Substitutions in an antibody Fv against a Methylobacterium ArsR family regulator

The target, an ArsR family transcriptional regulator from an unclassified Methylobacterium (possibly just one domain), is: MHKLAPSSLSRLRTLAATGPRFYQISVYMRRLETLGLVVGTGRARPAEDSAEYEITASGRQELIERYGAS

The starting Fv is: VH: EVQLLESGGGLVQPGGSLRLSCAASGFTFDEYVMNWVRQAPGKGLEWVSSITWDGSYTYYADSLKGRFTISRDNSKNTLYLQMNSLRAEDTAVYYCARYQRGASLIWGQGTLVTVSS VL: QSVLTQPPSASGTPGQRVTISCTGTSSFNIGKVLVSWYQQLPGTAPKLLIYGDNKRPSGVPNRFSGSKSGTSASLAISGLRSEDFADYYCGTVDISRKSYVFGGGTRLEIK

Here is the predicted structure of the unmutated complex.
Amino acid sequence: MHKLAPSSLSRLRTLAATGPRFYQISVYMRRLETLGLVVGTGRARPAEDSAEYEITASGRQELIERYGAS
Amino acid sequence: EVQLLESGGGLVQPGGSLRLSCAASGFTFDEYVMNWVRQAPGKGLEWVSSITWDGSYTYYADSLKGRFTISRDNSKNTLYLQMNSLRAEDTAVYYCARYQRGASLIWGQGTLVTVSS
Amino acid sequence: QSVLTQPPSASGTPGQRVTISCTGTSSFNIGKVLVSWYQQLPGTAPKLLIYGDNKRPSGVPNRFSGSKSGTSASLAISGLRSEDFADYYCGTVDISRKSYVFGGGTRLEIK
């Protein structure tokens, strides 16, 4: 279990609940990506400075270790 | 509804050049990473190249470095592959593919490139 | 050689269940990526069968299912039918090489 900022955890939980979602490109999303907890879907909206992300199996496991299976 | 229509394949001699096109429709082309994938007769799938939605980054399989160039024209919803210094081992069906969620590809029908003297 | 390894062939009889594996090499962490599966019928373009490890696109029967454990992904086909004779490929992003990669493919025969 890795140390994550509360806003990174919030985004990860939202992705687990909703599926793929656009976020503005940020250090929080890059951190999750670097850890392998999310990946980009290959879709972006440059005019909004945003990209679409989705949760990986590792990301779901991180939430299970922190909050239990839901 | 998503359509990817490849064209430009044909017979070419070794050392020759060929440009493939892929006409895209049914989606917002300038929002997606696009790919070329090829398949030699009787062989498996081989990724060739990718290009980001705005064309700012391009990536290539190591074996093809320097001979092929991927590009796109977002005003025409078209993806291109310029193939130079062609060799017999480049003989394959070439597929246009849109990368999307779930690490997945949506495929065109393919265009055959035959490199033979 | 791909960072994804599949058996070159698999077989089963009508009505049976078969699984096809897709295993990352020791340097490739399949748990940090999402895996897709493609069916290629003879003479046709590949068709998306499974995305995001275990999701089916519209029109794919539920007898096709995907799963993934830490080092390996699997495609399961239950209730085998003669029309399932095809080549099956796994695919994913290789983030370190900034590329897309496929397994070598598995020829499924229905006996």
């Amino acid at each position: 279990m890795h140390k994550l900022a509360p806003s990174s955890l919030s985004r990860l939980r939202t992705l687990a609940a909703t599926g793929p979602r656009f976020y503005q490109i940020s250090v929080y999303m890059r951190r999750l990506e670097t850890l392998g907890l999310v990946v980009g879907t290959g879709r972006a909206r440059p005019a909004e400075d945003s990209a679409e992300y989705e949760i990986t199996a590792s990301g779901r496991q991180e939430l299970i270790e922190r909050y239990g299976a839901s | 509804e998503v359509q990817l229509l490849e064209s430009g394949g044909g017979l070419v001699q070794p050392g020759g050049s060929l440009r493939l096109s892929c006409a895209a429709s049914g989606f917002t082309f300038d929002e997606y990473v696009m790919n070329w994938v090829r398949q030699a007769p009787g062989k498996g799938l081989e990724w060739v190249s990718s290009i980001t939605w705005d064309g700012s980054y391009t990536y290539y399989a190591d074996s093809l470095k320097g001979r092929f160039t991927i590009s796109r024209d977002n005003s025409k919803n078209t993806l291109y592959l310029q193939m130079n210094s062609l060799r017999a081992e480049d003989t394959a069906v070439y597929y246009c593919a849109r990368y999307q969620r779930g690490a997945s590809l949506i495929w065109g029908q393919g265009t055959l490139v035959t490199v033979s003297s | 050689q791909s960072v994804l390894t599949q058996p070159p062939s698999a077989s089963g009889t009508p009505g049976q269940r078969v699984t096809i594996s897709c295993t990352g090499t020791s340097s490739f962490n399949i748990g940090k990526v999402l895996v897709s599966w493609y069916q290629q019928l003879p003479g046709t373009a590949p068709k998306l069968l499974i995305y995001g490890d275990n999701k089916r696109p519209s029109g794919v029967p539920n007898r096709f299912s995907g799963s993934k454990s830490g080092t390996s992904a699997s495609l399961a086909i239950s209730g085998l039918r003669s029309e399932d004779f095809a080549d099956y490929y796994c695919g994913t992003v290789d983030i370190s090489r900034k590329s897309y990669v496929f397994g070598g493919g598995t020829r499924l025969e229905i006996k």

The site centres on target strand residues Val39, Arg43, Ala44, Arg45 and Glu54, with Pro20, Thr41, Gly42, Pro46 and Thr56 nearby. Binder residues carry H: or L: for the heavy or light chain, numbered sequentially along each, and unprefixed residues are the target's. All structures and outcomes here come from computational predictions of the interface, not measurements. Each mutant is built from the best design so far, the parent.

The first mutant changes H: tyrosine 32 to proline, H: tyrosine 99 to glutamate and H: glycine 102 to arginine. It is predicted to perform far worse than the parent. In the parent, H:Tyr32 hydrogen-bonds to and lies against Arg43, H:Tyr99 covers Thr41 and Gly42, and the H:Gly102 backbone bonds to Glu54. The mutant has no reliable placement, so its contacts are unknown.

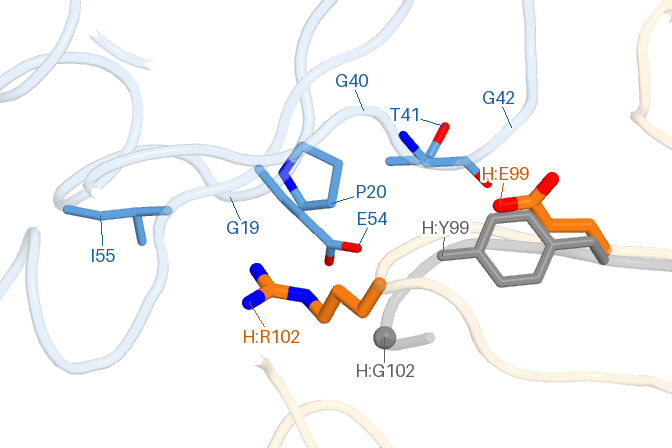
H:Arg102 and H:Glu99 overlaid on the parent's pose near Thr41, Gly42 and Glu54, with old side chains gray, new ones orange and target residues blue. These views use one predicted model apiece and draw its polar contacts as dashes; a bond that most other predictions lack is treated as absent in the text.

Changing H: tyrosine 32 to phenylalanine, H: valine 33 to leucine and H: glutamine 100 to tyrosine gives a much weaker predicted binder, with no dependable pose. Phenylalanine lacks the hydroxyl that can bond to Arg43, and leucine may crowd Gly42, which H:Val33 meets backbone to backbone. H:Gln100 only grazes Thr41 in the parent.

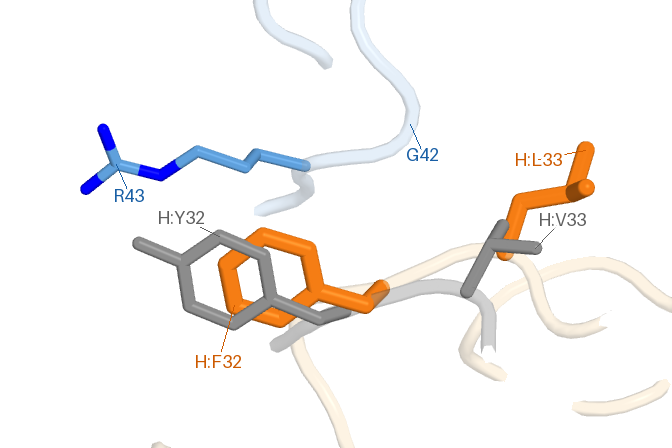
H: tyrosine 32 to phenylalanine and H: valine 33 to leucine, beside Gly42 and Arg43.

With H: tyrosine 32 to aspartate and L: lysine 32 to tyrosine, predicted recognition is far poorer, and the pose is uncertain. Aspartate complements the charge of Arg43 but cannot offer it a ring to lie against, which may matter more. L:Lys32, which rests on Gly36, changes too, so the blame cannot be divided.

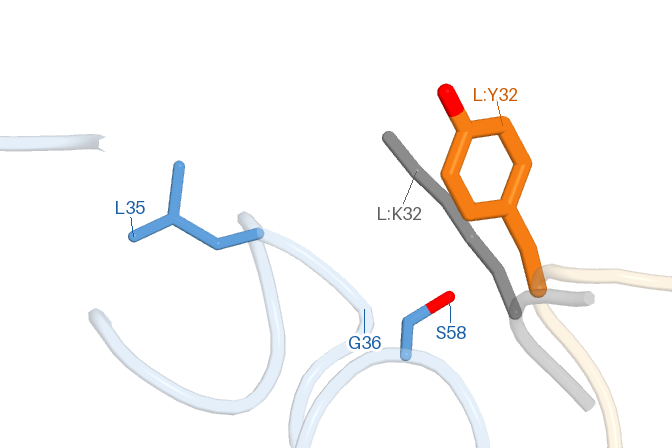
L: lysine 32 to tyrosine, overlaid on the parent's pose near Leu35, Gly36 and Ser58.

Taking H: tryptophan 53 to phenylalanine and H: arginine 101 to tryptophan greatly destabilizes the modelled complex. No trustworthy pose emerges. H:Trp53 in CDR-H2 spans Gly42, Arg43, Ala44 and Pro46, probably too much for a single ring, while H:Arg101 in CDR-H3 lies against Pro20 and Thr41.

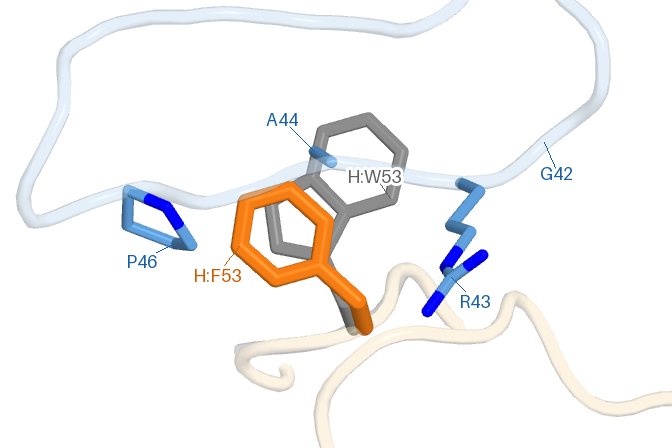
H: tryptophan 53 to phenylalanine, overlaid on the parent's pose by Gly42, Arg43, Ala44 and Pro46.

The mutant with H: tyrosine 32 to serine and H: arginine 101 to tyrosine is expected to perform far worse, and cannot be placed reliably. Serine keeps a hydroxyl but probably falls short of Arg43, and tyrosine puts a stiff ring where a flexible chain meets Pro20 and Thr41.

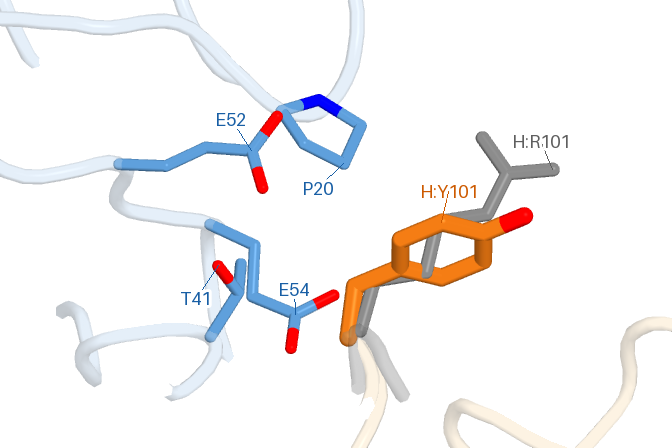
H: arginine 101 to tyrosine, overlaid on the parent's pose near Pro20, Thr41, Glu52 and Glu54.

Combining H: glutamate 31 to phenylalanine, H: tyrosine 32 to asparagine and L: glycine 31 to serine makes a far weaker predicted binder, without a settled pose. Phenylalanine cannot replace the salt bridges from H:Glu31 to Arg43 and Arg45. The neighbouring ring goes too, and serine may disturb the backbone bonds between L:Gly31 and Ser58.

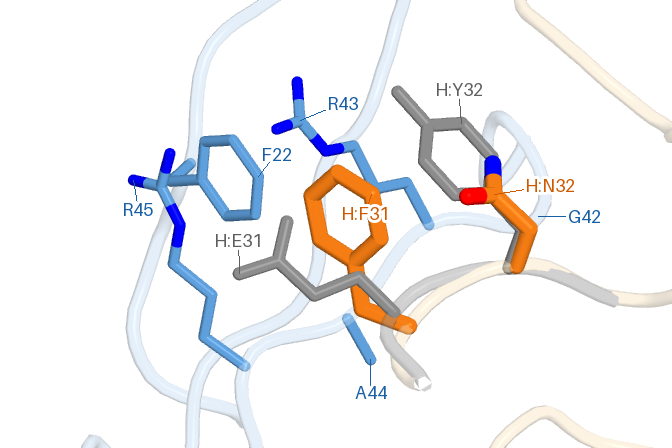
H: glutamate 31 to phenylalanine and H: tyrosine 32 to asparagine, overlaid on the parent's pose near Arg43, Ala44 and Arg45.

After H: valine 33 to isoleucine, H: glycine 102 to proline and L: leucine 34 to tyrosine, computed recognition is much poorer and the placement unresolved. Proline has no backbone NH to offer Glu54. The other substitutions add bulk against Gly42 and where L:Leu34 meets Val39 and Glu54.

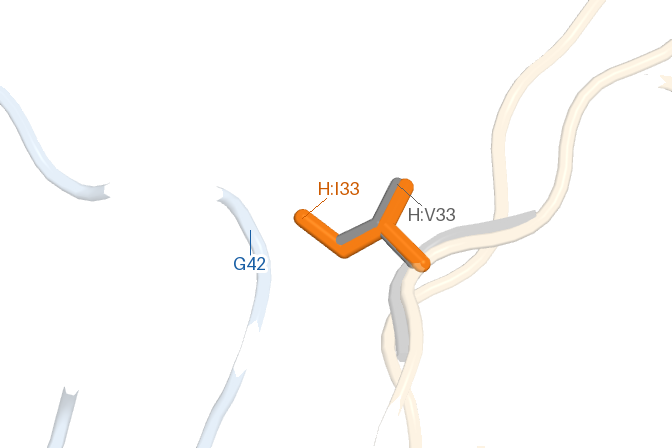
H: valine 33 to isoleucine, overlaid on the parent's pose beside Gly42.

Together, H: tryptophan 53 to methionine, H: arginine 101 to tyrosine and L: leucine 34 to lysine strongly destabilize the predicted complex, leaving no credible pose. Methionine lacks the flat face that covers Gly42 through Pro46. Lysine could pair with Glu54, but also brings charge beside hydrophobic Val39.

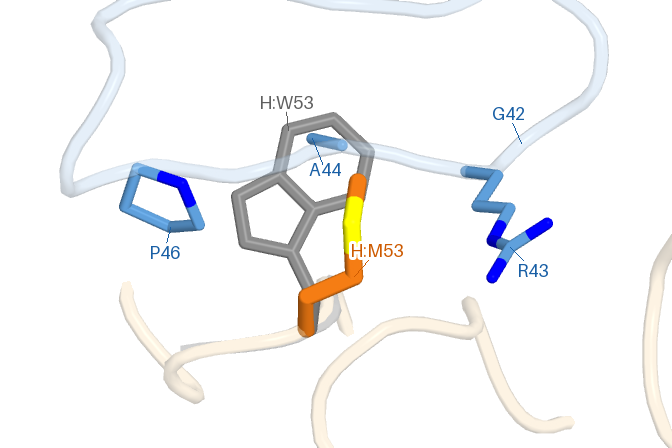
H: tryptophan 53 to methionine, overlaid on the parent's pose by Gly42, Arg43, Ala44 and Pro46.

Next come H: tyrosine 32 to proline, H: tyrosine 99 to valine and H: arginine 101 to lysine, which are predicted to perform far worse. The pose is again unreliable. Lysine preserves the charge near Pro20 and Thr41, but losing the ring at Arg43 could hide any effect of the CDR-H3 substitutions.

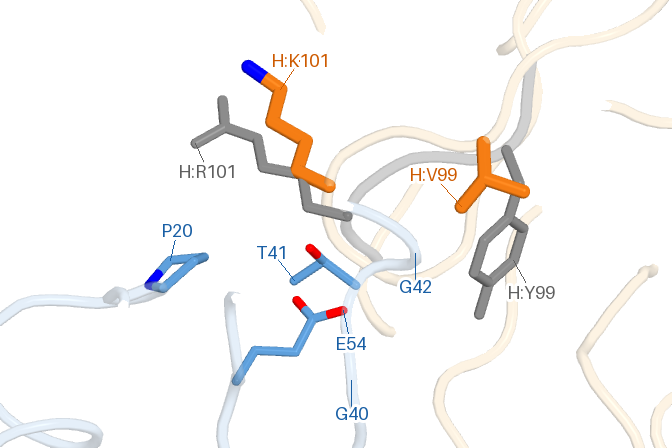
H: tyrosine 99 to valine and H: arginine 101 to lysine, overlaid on the parent's pose near Pro20, Thr41 and Gly42.

Pairing H: arginine 101 to aspartate with L: leucine 34 to isoleucine yields a much weaker predicted binder that has no clear placement. Isoleucine is a modest change beside Val39, so I suspect the aspartate, which shortens the reach to Pro20 and Thr41 and puts negative charge near Glu52 and Glu54.

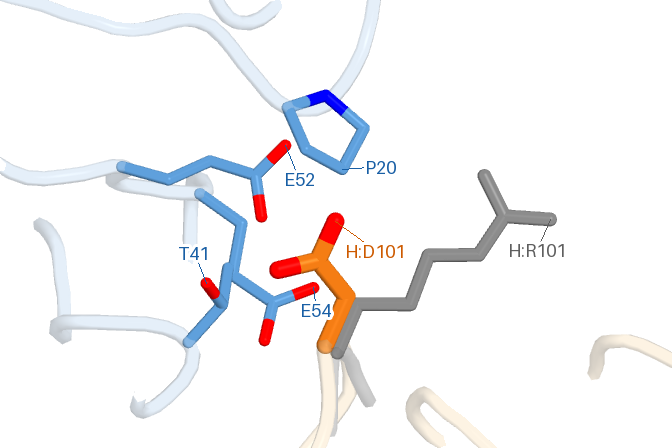
H: arginine 101 to aspartate, overlaid on the parent's pose near Pro20, Thr41, Glu52 and Glu54.

With H: aspartate 30 to glutamate, L: lysine 32 to arginine and L: leucine 34 to phenylalanine, predicted recognition improves, and all three carry forward into the new parent. L:Phe34 meets Val39 and Glu54 as leucine does, perhaps fitting them more fully. H:Glu30 just brushes Ala44, where aspartate has no steady contact. L:Arg32 gives up the Gly36 contact and L:Gly31 loses its bonds to Ser58, so the contacts do not readily explain the gain.

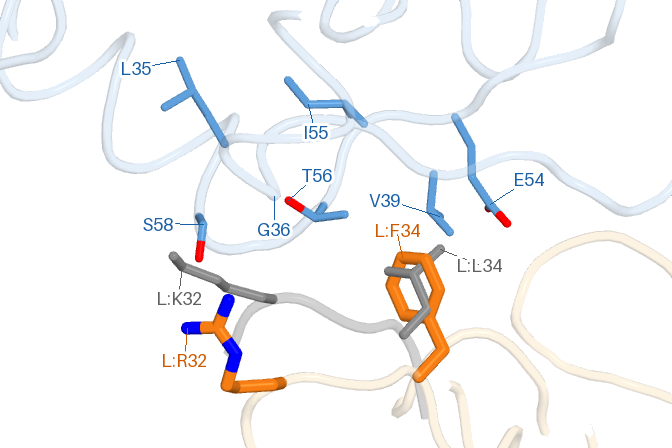
L: leucine 34 to phenylalanine and L: lysine 32 to arginine, near Gly36, Val39, Glu54 and Ser58.

Changing H: glutamate 31 to glutamine and H: alanine 103 to asparagine severely destabilizes the modelled complex, and no firm pose remains. H:Ala103 only skims Glu54, whereas H:Glu31 pairs with Arg43 and Arg45. Glutamine keeps the shape without the charge, which suggests the charge matters, though asparagine could contribute.

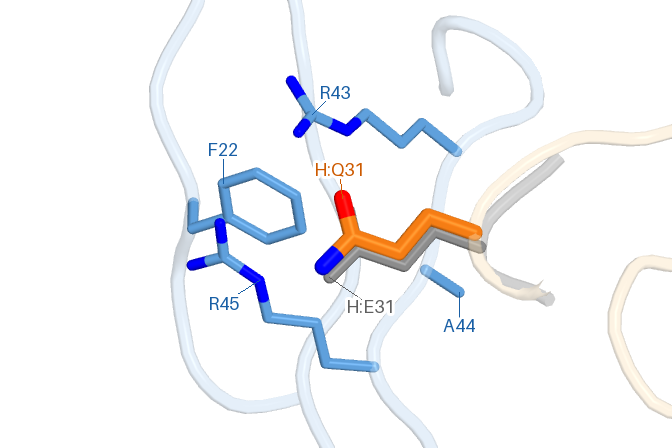
H: glutamate 31 to glutamine, overlaid on the parent's pose near Arg43, Ala44 and Arg45.

The mutant with H: tyrosine 32 to arginine and L: phenylalanine 34 to leucine is predicted to perform worse than the parent. H:Arg32 still lies against Arg43, but like charges replace the hydrogen bond. H:Glu31 loses Arg45 and H:Trp53 loses Arg43, consistent with repulsion unsettling this patch. L:Leu34 keeps Glu54 but not Val39, and a new bond from H:Tyr99 to the Gly40 backbone does not compensate.

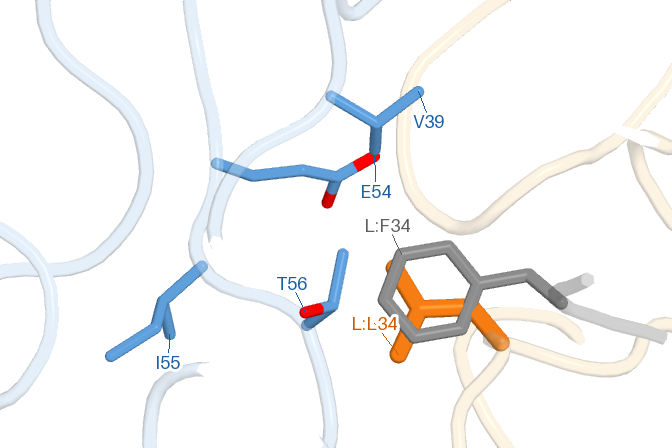
L: phenylalanine 34 to leucine, near Val39, Glu54 and Thr56.

Taking H: tryptophan 53 to tyrosine, H: arginine 101 to leucine and H: glycine 102 to alanine gives a far weaker predicted binder of uncertain pose. It shrinks the ring over Gly42 through Pro46, shortens the chain at Thr41 and adds a methyl where the backbone approaches Glu54. Any of these could be responsible.

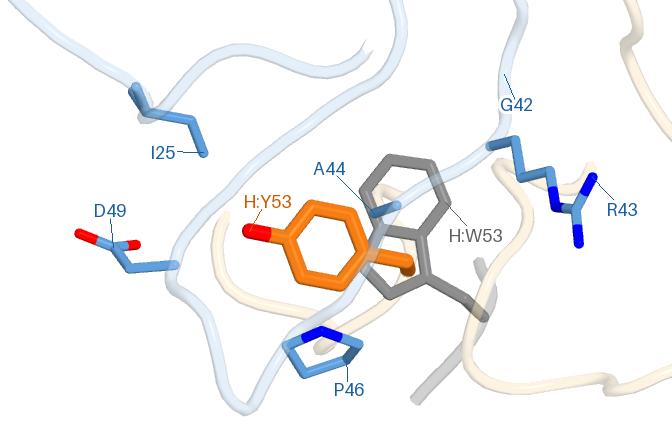
H: tryptophan 53 to tyrosine, near Gly42, Arg43, Ala44 and Pro46.

With H: tryptophan 53 to tyrosine and L: phenylalanine 34 to leucine, modelled recognition is far poorer. H:Tyr53 keeps Ala44 and Pro46 but loses Gly42 and Arg43. L:Leu34 retains Val39 and Glu54 and adds Thr56, while L:Gly31 bonds to Ser58 and L:Arg32 to the Leu35 backbone. With the light chain gaining contacts, the smaller heavy-chain ring looks the likelier cause.

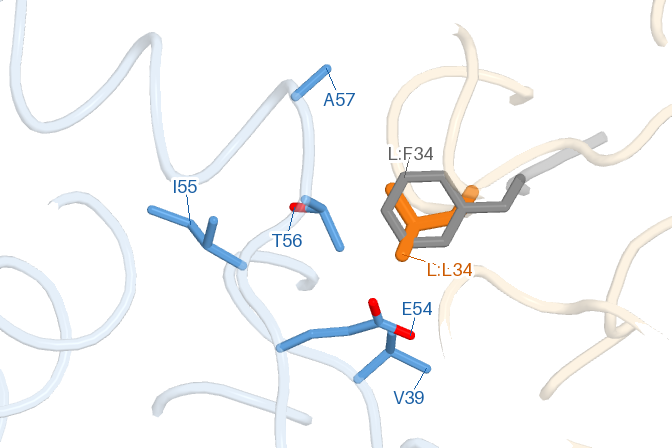
L: phenylalanine 34 to leucine, with Val39, Glu54, Thr56 and Ala57.

Combining H: glycine 102 to serine with L: phenylalanine 34 to tryptophan greatly destabilizes the predicted complex. H:Ser102 keeps the backbone bond to Glu54 and adds another, and L:Arg32 bonds to Ser58. L:Trp34 leaves Val39 and Glu54 for Thr56, Ala57 and Arg60, bonding to the Ile55 backbone. It may be too large for the original spot, and the extra hydrogen bonds do not rescue the mutant.

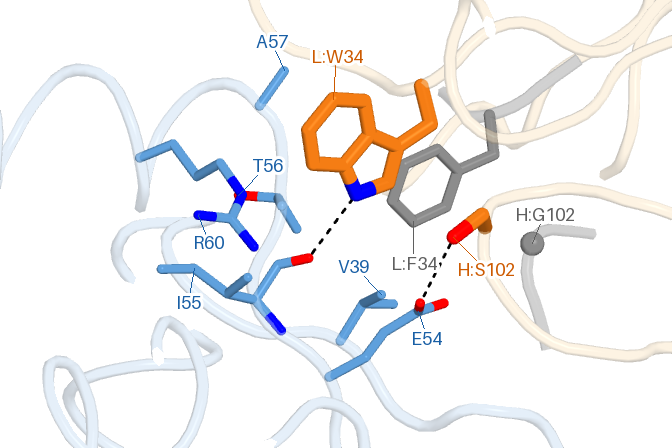
L: phenylalanine 34 to tryptophan and H: glycine 102 to serine, near Val39, Glu54, Thr56 and Arg60.

The mutant with H: tyrosine 99 to arginine and L: phenylalanine 34 to valine is predicted to perform about on par with the parent, which stays. H:Arg99 still covers Thr41 and Gly42 and adds bonds to the Gly40 and Thr41 backbone. H:Arg101 pairs with Glu52, and L:Gly31 regains Ser58. However, L:Val34 trades Val39 and Glu54 for Thr56, and H:Glu31 loses Arg45, so gains and losses plausibly cancel.

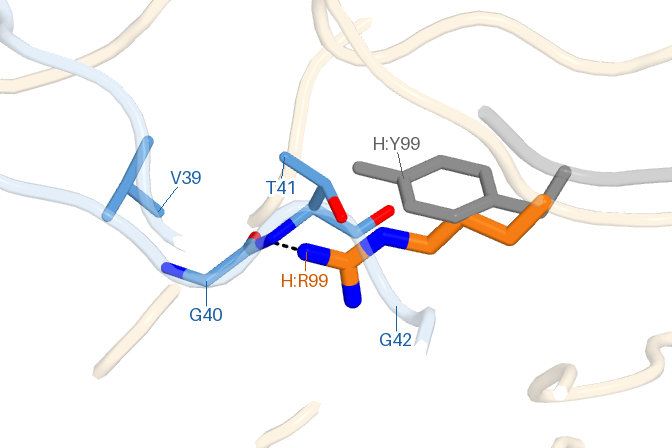
H: tyrosine 99 to arginine, beside Val39, Gly40, Thr41 and Gly42.

Changing H: glutamate 30 to glutamine and H: tyrosine 99 to threonine gives a stronger predicted binder, and both carry forward. H:Gln30 brushes Ala44 as glutamate does. H:Thr99 now only grazes Thr41 and Gly42, while L:Phe34 gains Thr56. A smaller side chain may let the Fv settle differently, but neither substitution is tested alone.

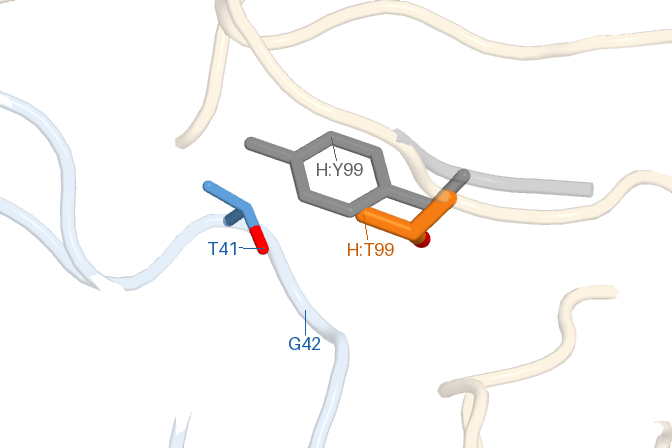
H: tyrosine 99 to threonine, beside Thr41 and Gly42.

That mutant is the best overall, carrying H:Gln30, H:Thr99, L:Arg32 and L:Phe34. It is predicted to be far better than the start, with a moderately confident interface.

Its sequence is: VH: EVQLLESGGGLVQPGGSLRLSCAASGFTFQEYVMNWVRQAPGKGLEWVSSITWDGSYTYYADSLKGRFTISRDNSKNTLYLQMNSLRAEDTAVYYCARTQRGASLIWGQGTLVTVSS VL: QSVLTQPPSASGTPGQRVTISCTGTSSFNIGRVFVSWYQQLPGTAPKLLIYGDNKRPSGVPNRFSGSKSGTSASLAISGLRSEDFADYYCGTVDISRKSYVFGGGTRLEIK

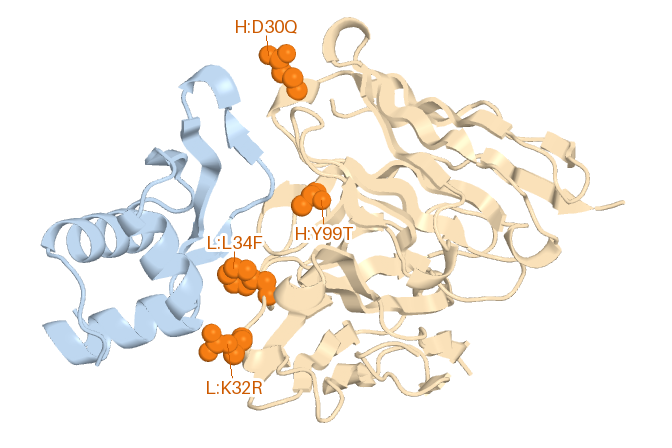
The final complex, with the target pale blue, the binder pale orange and side chains that differ from the start as orange spheres.

The predictions favor a heavy chain that holds the target from Gly42 to Pro46. That means negative H:Glu31 for Arg43 and Arg45, the ring and hydroxyl of H:Tyr32 at Arg43, compact H:Val33 at Gly42, and broad H:Trp53 across the stretch, with H:Asp54 also meeting Pro46. The backbones of H:Glu31 and H:Val33 bond to those of Ala44 and Gly42. They also favor long, positive H:Arg101 at Pro20 and Thr41, H:Gly102 beside Glu54, and hydrophobic L:Phe34 over Val39, Glu54 and Thr56. Positions H:30, H:99 and L:32 have room to vary.

The predictions disfavor neutralizing H:Glu31, putting positive charge at H:32, shrinking H:Trp53, adding a side chain at H:102 or enlarging L:34 to tryptophan. Since every mutant combines substitutions, these preferences are inferences from the pattern.